# Mutations on a three-helix minibinder against an EthD family reductase

The target is an EthD family reductase from Actinomycetes.

Target sequence: MIRYIAVLRRRPGSTTEEFLAAWLGEHRALASALPHVRSVLFQPTANVPGIDQAYDGVGFLDFDSVEDLRRSLASEEALALRAHTATFAEPGSAVRVVVDPGLGSAPERPRRPTESS

Starting binder, 72 residues: QKSRERKRRIFKAFFKFFLIFLKAAKKGDNSFEALLKFFSGEELAEMFRVFIRYFKNFSKDEVKELLSEVRR

Backbone model:
């Protein structure tokens, strides 16, 4: 499983409400229509006193493999998603990373051995 | 149907983008420079080619309807 992460900031002069309406509305619909996408999760940043946050949301897209991610990113659906990002988010501040959650995962806790397996 | 709804959503996204792109190009300010820095020339050309293809696949009435939705 491969996870594509996008961290987005609203456009200068726009409100958080305007950002969330576009992001959780049309943008999430576009993301959900991506070929090969297995999971879409959009999480707005939480307001936490004492923690200044420059970003308004974190999006997660899960794929079965790097190849599936590459095929998806090459699609016209993905091109539309990128174009739509510029209509409600600041393009120059967007952060994109791809992670393999298996590489950073803690080892599974050992199950108690049984002789009846 | 479901495929047509997906195509409308894609077309609308490009429509919104290109209206913003043209406004920024008319001003020629930092917002236009930021768009050019984020999108490569090849990527913008591909976006435009796909947008034109969608334009040809929609009726004039459908395009007018979509434009009114975008210009809100």
């Amino acid at each position: 499983m491969i996870r594509y992460i996008a961290v987005l900031r609203r456009r200068p002069g726009s409100t958080t409400e305007e950002f969330l309406a576009a992001w959780l509305g049309e943008h999430r619909a576009l993301a959900s229509a991506l070929p090969h996408v297995r999971s879409v999760l959009f999480q707005p940043t939480a307001n936490v006193p004492g923690i200044d946050q420059a970003y308004d949301g974190v999006g997660f897209l899960d794929f079965d493999s790097v190849e599936d991610l590459r095929r998806s990113l090459a699609s016209e659906e993905a091109l539309a998603l990128r174009a739509h990002t510029a209509t409600f988010a600041e393009p120059g501040s967007a952060v994109r990373v791809v992670v393999d959650p298996g590489l950073g995962s803690a080892p599974e806790r050992p199950r108690r051995p049984t002789e009846s397996s | 149907q479901k495929s047509r709804e997906r195509k409308r959503r894609i077309f609308k996204a490009f429509f919104k983008f290109f209206l913003i792109f043209l406004k920024a190009a008319k001003k020629g300010d930092n917002s236009f420079e930021a768009l050019l820095k984020f999108f490569s020339g090849e990527e913008l050309a591909e976006m435009f080619r796909v947008f034109i293809r969608y334009f040809k696949n929609f009726s004039k009435d459908e395009v007018k309807e979509l434009l009114s939705e975008v210009r809100r």

Structures and outcomes alike are computed here: they say how good an interface is predicted to look, and no experiment backs them.

## Candidate 1: M47E

This candidate replaces Met47, in the binder's helix 3, with glutamate. It ranks far worse than the starting design, so the start remains the current lead.

In the lead, Met47 packs against Leu79 and Ala83 of the target, a greasy side chain on a greasy patch. Glu47 still touches Leu79 but loses Ala83. The likely reason is polarity: a charged carboxylate gains little from leucine and alanine, and it pays a cost for giving up water to sit beside them.

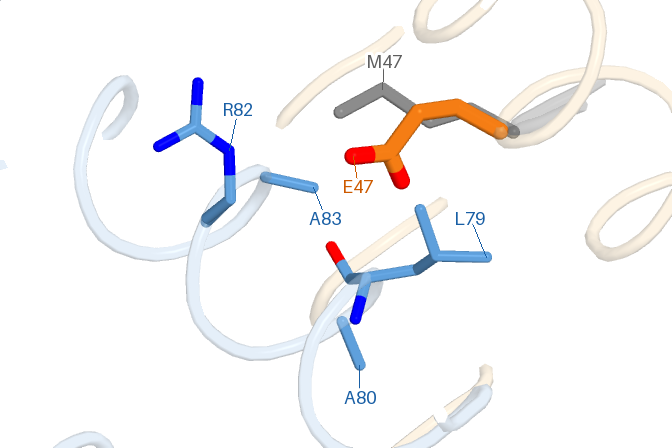
Close-up of M47E, with the old side chain gray, the new one orange, and the target's Leu79, Ala80, Arg82 and Ala83 in blue. In every panel, a dashed line is a polar contact in that particular model; the text counts only contacts that most of the models share.

## Candidate 2: R6Q

Here Arg6, near the start of the binder's helix 1, becomes glutamine. The modelled interface improves, and R6Q is carried forward as the current lead.

Arg6 lies against the target's Ala33 and forms a salt bridge with its Glu77. Gln6 keeps the alanine contact but, being uncharged, gives up the salt bridge. The charge pairing is not lost from the interface, though: the binder's Lys2 now forms salt bridges with both Glu76 and Glu77 of the target and packs against Glu77 as well. Ile10 loses its own contact with Glu77. A plausible reading is that removing one positive charge leaves the acidic pair free for Lys2, which engages both residues.

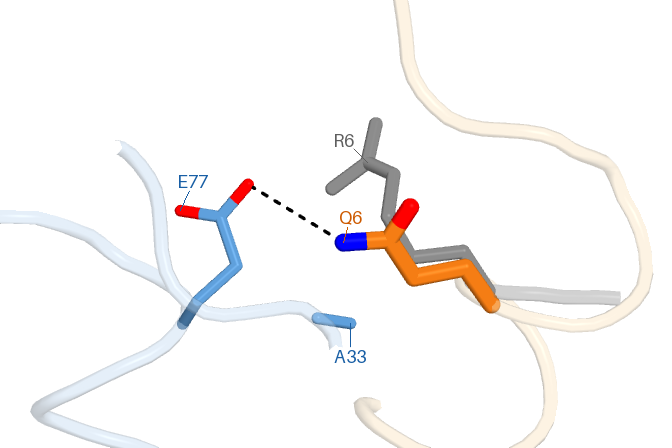
Close-up of R6Q, with the target's Ala33 and Glu77.

## Candidate 3: R9F + F38H + E43Q

Three mutations arrive together: Arg9 in helix 1 becomes phenylalanine, Phe38 in helix 2 becomes histidine, and Glu43 in helix 3 becomes glutamine. The combination scores below the current lead and is dropped.

Arg9 packs along the target's Glu26, Ala29 and Leu30 and forms a salt bridge with Glu26. Phe9 covers the same three residues without the salt bridge, although the binder's Lys16 picks up a pairing with Glu26. At position 38, His38 stays against Pro91 and hydrogen-bonds to its backbone, but contact with Arg96 goes. Glu43 had a salt bridge to the target's Arg82 and lay against Leu79; Gln43 only grazes both. The loss of two charge pairs may outweigh the new contacts, but the three mutations can't be separated.

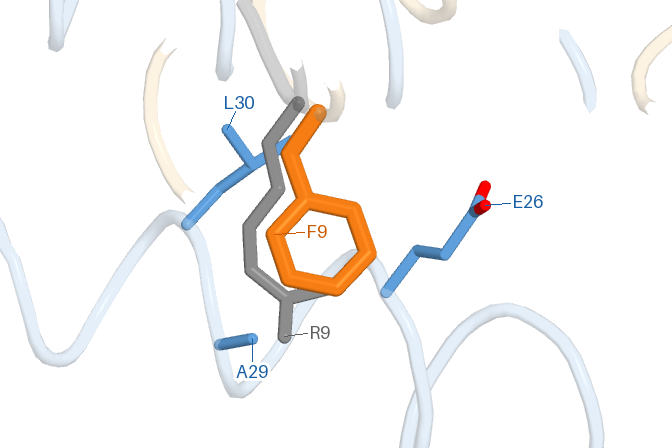
Close-up of R9F, with the target's Glu26, Ala29 and Leu30.

## Candidate 4: A13W

Ala13, in the middle of helix 1, is swapped for tryptophan. The predicted effect is strongly negative, and the current lead stays.

Ala13 is a small residue resting on the target's Ala80 and His84. Trp13 keeps His84, adds Glu26 and Leu30, and hydrogen-bonds to Glu26, yet it loses Ala80. Its neighbors suffer too: Arg9 loses Ala29, Phe14 loses Ala83 and Lys16 loses Thr87. Ile10 and Phe38 gain some contacts in exchange. Size probably explains this result, since so large a side chain appears to disturb the surrounding packing by more than its own contacts repay.

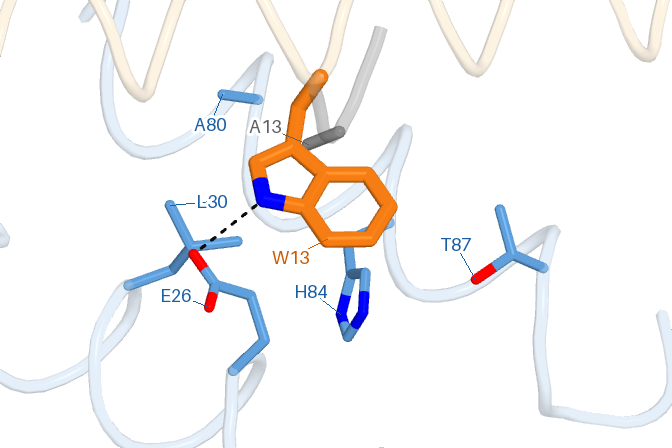
Close-up of A13W, with the target's Glu26, Leu30, Ala80, His84 and Thr87.

## Candidate 5: Q6M + F14H + F39L

This set changes Gln6 and Phe14, both in helix 1, to methionine and histidine, and Phe39, in the loop after helix 2, to leucine. It is far inferior to the current lead by the score and is not kept.

Met6 holds the same Ala33 contact as Gln6. Phe14 packs on the target's Leu79, Ala80 and Ala83, while His14 keeps only the first two. Phe39 sits on Arg82 and Ala86; Leu39 has no lasting contact with the target at all. Contacts from Arg9, Phe38 and Val50 also thin out, against small gains by Leu35 and Met47. Losing aromatic bulk at two places is a reasonable suspect, but the blame can't be divided among the three.

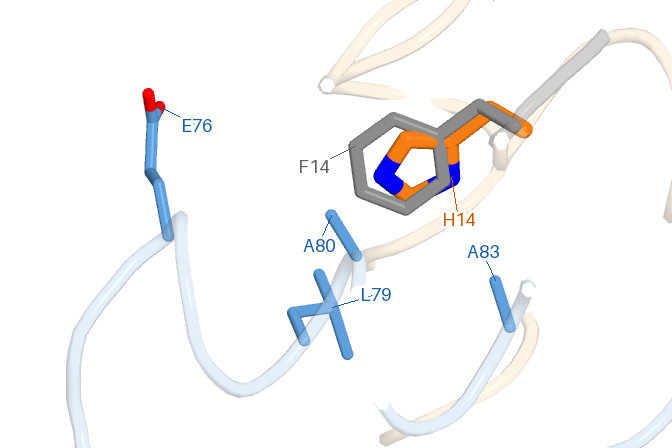
Close-up of F14H, made alongside Q6M and F39L, with the target's Glu76, Leu79, Ala80 and Ala83.

## Candidate 6: K2Y + F14H + I20L

F14H returns in different company: Lys2, in the loop before helix 1, becomes tyrosine, and Ile20, toward the end of helix 1, becomes leucine. The modelled interface deteriorates, and the current lead holds its place.

Lys2 bridges the target's Glu76 and Glu77. Tyr2 reaches only Glu77, with a hydrogen bond in place of the two salt bridges. His14 again drops Ala83. Leu20 looks harmless by contacts, keeping Thr87 and adding Arg11. Exchanging a positive charge for a neutral side chain beside two acids probably hurts, though F14H may contribute as much.

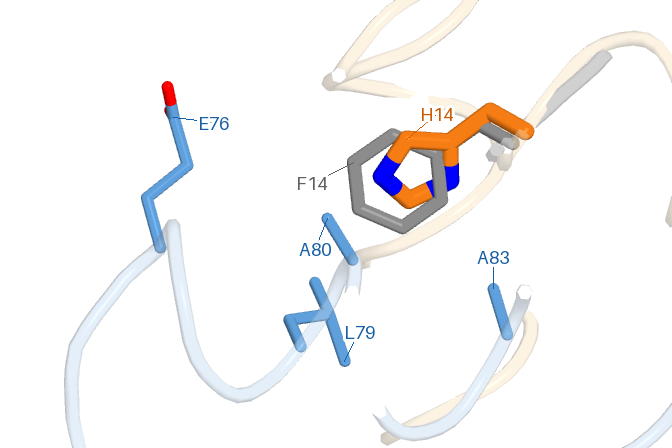
Close-up of F14H, made alongside K2Y and I20L, with the target's Glu76, Leu79, Ala80 and Ala83.

## Candidate 7: E5A

Glu5, early in helix 1, becomes alanine. The candidate ranks level with the current lead, and the mutation is not carried forward.

Neither Glu5 nor Ala5 has any lasting contact with the target. A position that doesn't take part in the interface can be expected to have little say in the prediction.

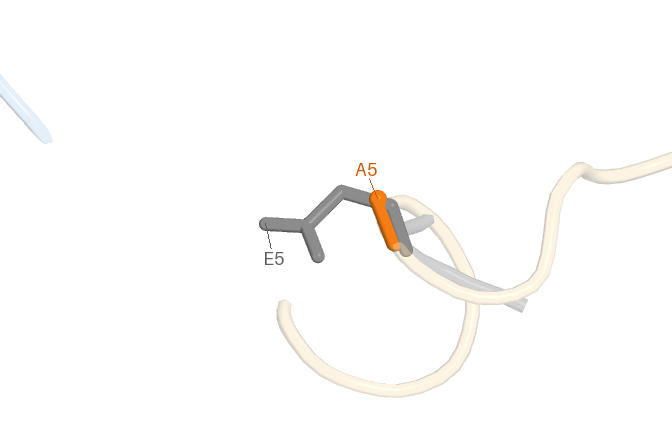
Close-up of E5A, where no target residue is close enough to be drawn.

## Candidate 8: F17Y

Phe17, in helix 1, becomes tyrosine, which amounts to adding one hydroxyl group. The candidate ranks worse, so Phe17 stays.

Both side chains pack on the target's Ala83 and Ala86. The differences are at the edge: Phe38 exchanges Arg96 for Thr85 and Ala86, Phe39 lets go of Ala86, and Ala34 gains Pro91. The added polar group, facing two alanines, is the likeliest problem, but the contacts at position 17 itself don't show one.

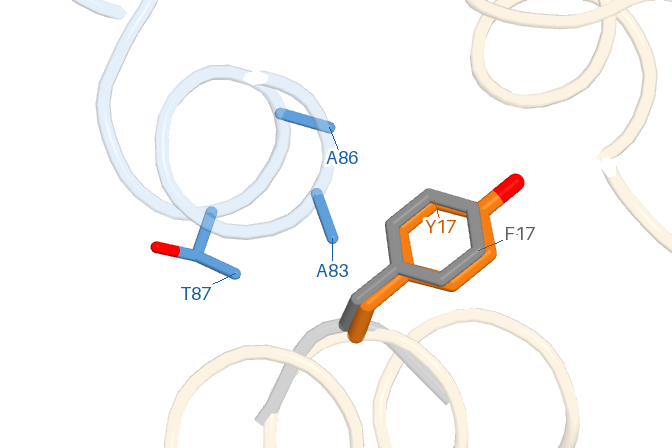
Close-up of F17Y, with the target's Ala83, Ala86 and Thr87.

## Candidate 9: K2G + R9K + Y54H

Lys2 becomes glycine, Arg9 becomes lysine, and Tyr54, in helix 3, becomes histidine. The predicted effect is strongly negative, and none of the three is kept.

Gly2 has no side chain to offer, so both salt bridges to Glu76 and Glu77 vanish. Lys9 keeps its positive charge but makes only marginal contact with Glu26, Ala29 and Leu30. Tyr54 packs on Glu76 and hydrogen-bonds to it, whereas His54 hardly reaches it. All three mutations weaken contacts with the target's acidic residues, which fits the size of the drop without showing which matters most.

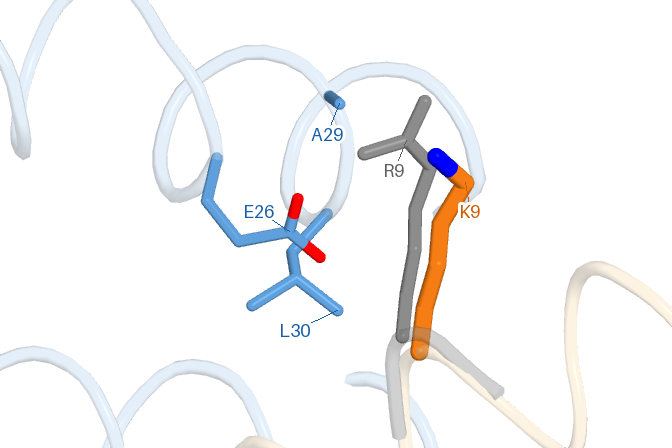
Close-up of R9K, made alongside K2G and Y54H, with the target's Glu26, Ala29 and Leu30.

## Candidate 10: I20W + L35M + E46D

Ile20 becomes tryptophan, Leu35 in helix 2 becomes methionine, and Glu46 in helix 3 becomes aspartate. Together they score below the current lead, which is retained.

Trp20 leaves the target's Thr87 and settles on Arg11. Leu35 had only a light touch on Ala86 and Pro91, and Met35 has no steady contact. Asp46, one carbon shorter than glutamate, barely meets Leu79, where Glu46 had packed. Phe38 also loses Arg96. Each change costs a little contact, and the shorter acid at 46 is the simplest case to understand, but no single mutation can be held responsible.

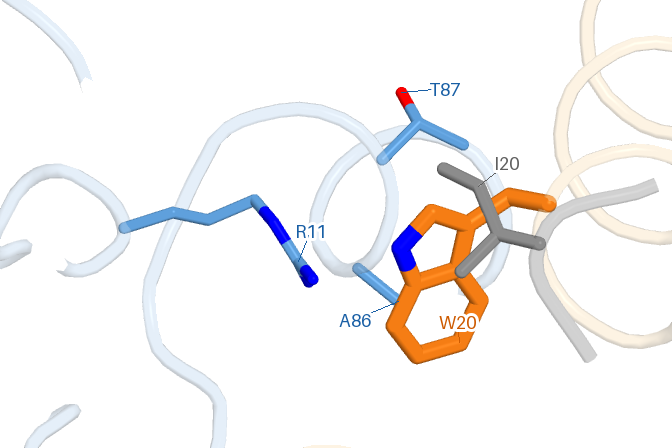
Close-up of I20W, with the target's Arg11, Ala86 and Thr87.

## Candidate 11: Y54R

Tyr54 alone is changed, this time to arginine. The result is inferior to the current lead by the score, and Tyr54 remains.

On paper the exchange looks attractive, because Arg54 forms a salt bridge with the target's Glu76. It replaces both the hydrogen bond and the packing that Tyr54 provides. Glu76 already pairs with other positive residues of the binder, so one more charge may add less than the aromatic ring gave.

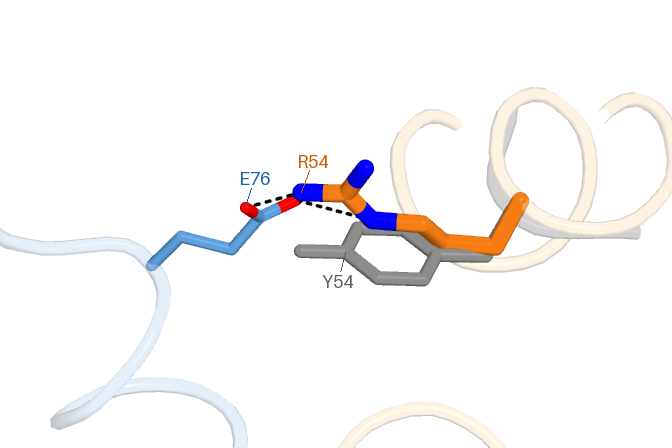
Close-up of Y54R, with the target's Glu76.

## Candidate 12: F14W

Phe14 is replaced by the larger aromatic tryptophan. The candidate ranks far worse, and the mutation is discarded.

Trp14 packs on Leu79, Ala80 and Ala83 of the target, exactly as Phe14 does, so the contacts don't explain the fall. Extra bulk is a possible cause, but that is a guess.

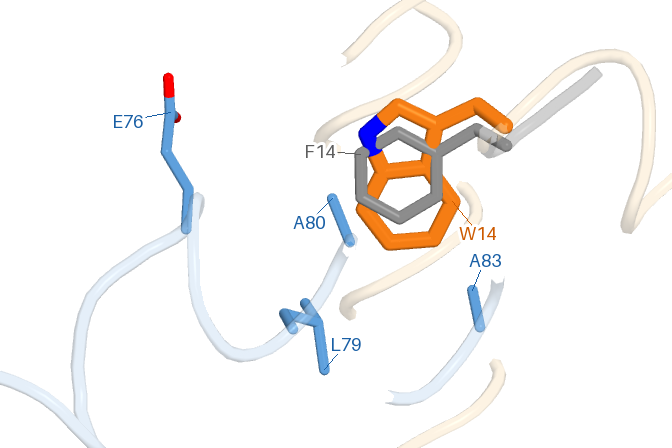
Close-up of F14W, with the target's Glu76, Leu79, Ala80 and Ala83.

## Candidate 13: A13L + K16T + F39D

Ala13 becomes leucine, Lys16 in helix 1 becomes threonine, and Phe39 becomes aspartate. The modelled interface deteriorates badly, and the current lead stands.

The prediction doesn't settle on a dependable placement for this binder, so there are no new contacts to compare. What is at stake is clear from the lead: Ala13 on Ala80 and His84, Lys16 on Thr87, and Phe39 on Arg82 and Ala86. Putting a charge in place of an aromatic ring at 39 may be the most disruptive step, but this remains unproven.

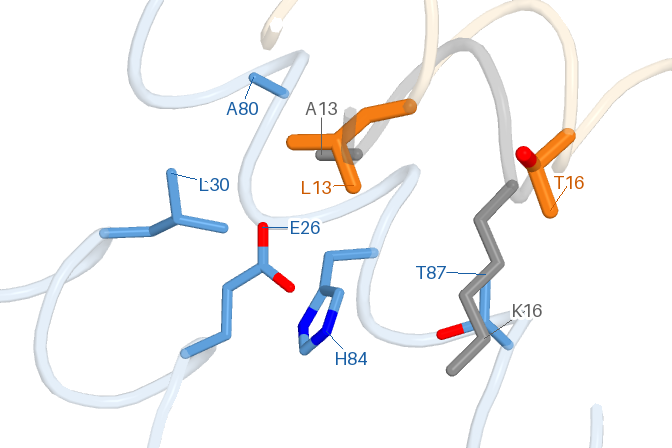
Close-up of A13L and K16T, with the target's Glu26, Leu30, Ala80, His84 and Thr87.

## Candidate 14: Q6E + A13D + F38I

Gln6 becomes glutamate, Ala13 becomes aspartate, and Phe38 becomes isoleucine. This one also ranks far below the current lead and goes no further.

Again the model gives no trustworthy pose, so contacts can't be followed. Two new negative charges go into helix 1, whose target surface includes Glu26, Glu76 and Glu77. Repulsion between like charges is a sensible suspicion, with F38I an unresolved third factor.

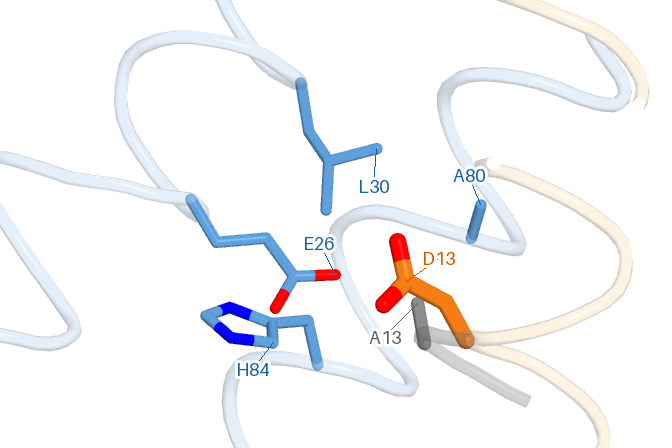
Close-up of A13D, with the target's Glu26, Leu30, Ala80 and His84.

## Candidate 15: R9K + K12S + E43I

Arg9 becomes lysine, Lys12 in helix 1 becomes serine, and Glu43 becomes isoleucine. The candidate ranks worse, leaving the current lead in place.

Lys9 retains Ala29 but loses Leu30 and the salt bridge with Glu26. Lys12 had only brushed Glu26, and Ser12 doesn't contact the target. Ile43 can't pair with the target's Arg82 and merely skims it and Leu79. The shared theme is lost charge pairing, which probably matters here, though the share of each mutation is unknown.

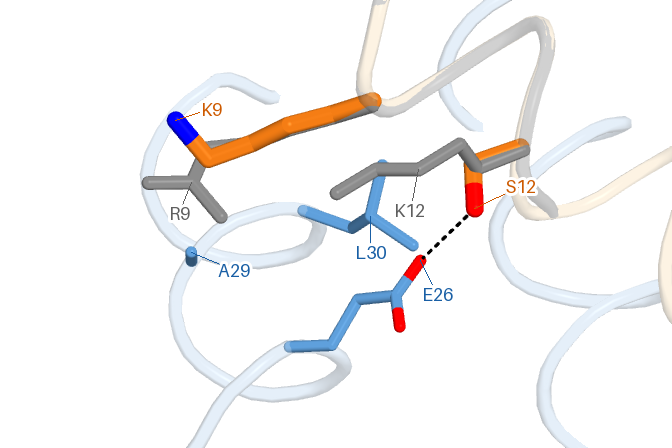
Close-up of R9K and K12S, with the target's Glu26, Ala29 and Leu30.

## Candidate 16: F14L + I20V + F38D

Phe14 becomes leucine, Ile20 becomes valine, and Phe38 becomes aspartate. The predicted effect is positive, and all three mutations are carried forward into a new lead.

Leu14 touches Ala80 and Ala83 only lightly and no longer reaches Leu79, while Val20 keeps Thr87. Asp38 gives up Pro91 and Arg96 but hydrogen-bonds to the backbone of the target's Gly92. Around it, Ala34 and Leu35 now pack on Pro91, and Phe39 adds Ala83. Gln6 loses Ala33, and Tyr54 keeps its hydrogen bond but not its packing. The smaller side chains may let the neighbors sit closer, but the trio was never split, so none of them earns the credit alone.

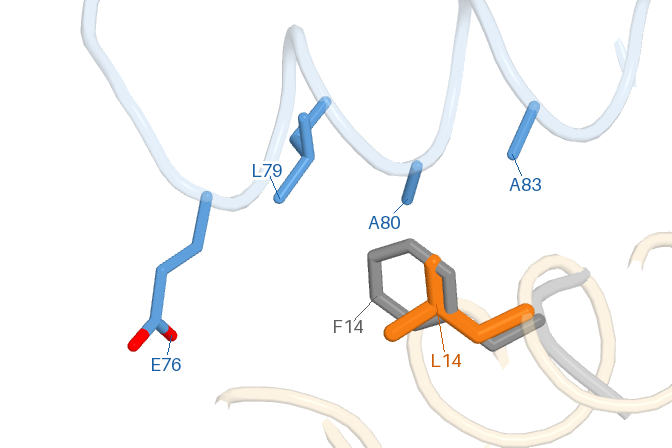
Close-up of F14L, with the target's Glu76, Leu79, Ala80 and Ala83.

## The final design

The last candidate is the best overall, and it ranks far better than the starting design. It carries R6Q, F14L, I20V and F38D.

Final binder sequence: QKSREQKRRIFKALFKFFLVFLKAAKKGDNSFEALLKDFSGEELAEMFRVFIRYFKNFSKDEVKELLSEVRR

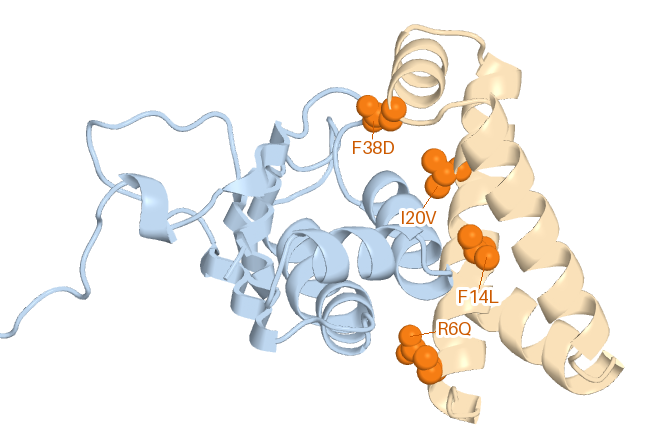
The whole final complex, target pale blue and binder pale orange, with the side chains that differ from the start as orange spheres.

## What this target wants from a binder

The predictions favor a greasy center with charged edges. In the center, Met47 and Phe17 face the target's Leu79, Ala83 and Ala86. Both are best left nonpolar, since a charge at 47 and even a hydroxyl at 17 score lower when tested alone. Ala13 should stay small: tryptophan alone is strongly unfavorable, and leucine and aspartate appear only in failing sets. Position 14 doesn't favor tryptophan, histidine appears only in losing sets, and leucine is accepted in the final one. Phe39 looks worth keeping, though its replacements were never tested alone.

At the edges, the target's Glu76 and Glu77 suit Lys2, and Glu26 suits Arg9, for which lysine seems a poor substitute. Glu43 matches the target's Arg82. These three lessons rest on combined mutations. Tyr54 is better supported on Glu76, because arginine alone does worse there. At position 6, neutral glutamine is preferred to arginine, so more charge isn't always better.

Near Pro91 and Gly92, aspartate at 38 is promising, but only as part of its trio. The things to avoid are charge in the alanine-rich center, oversized side chains on helix 1, and trades that give up an established salt bridge for a little extra packing.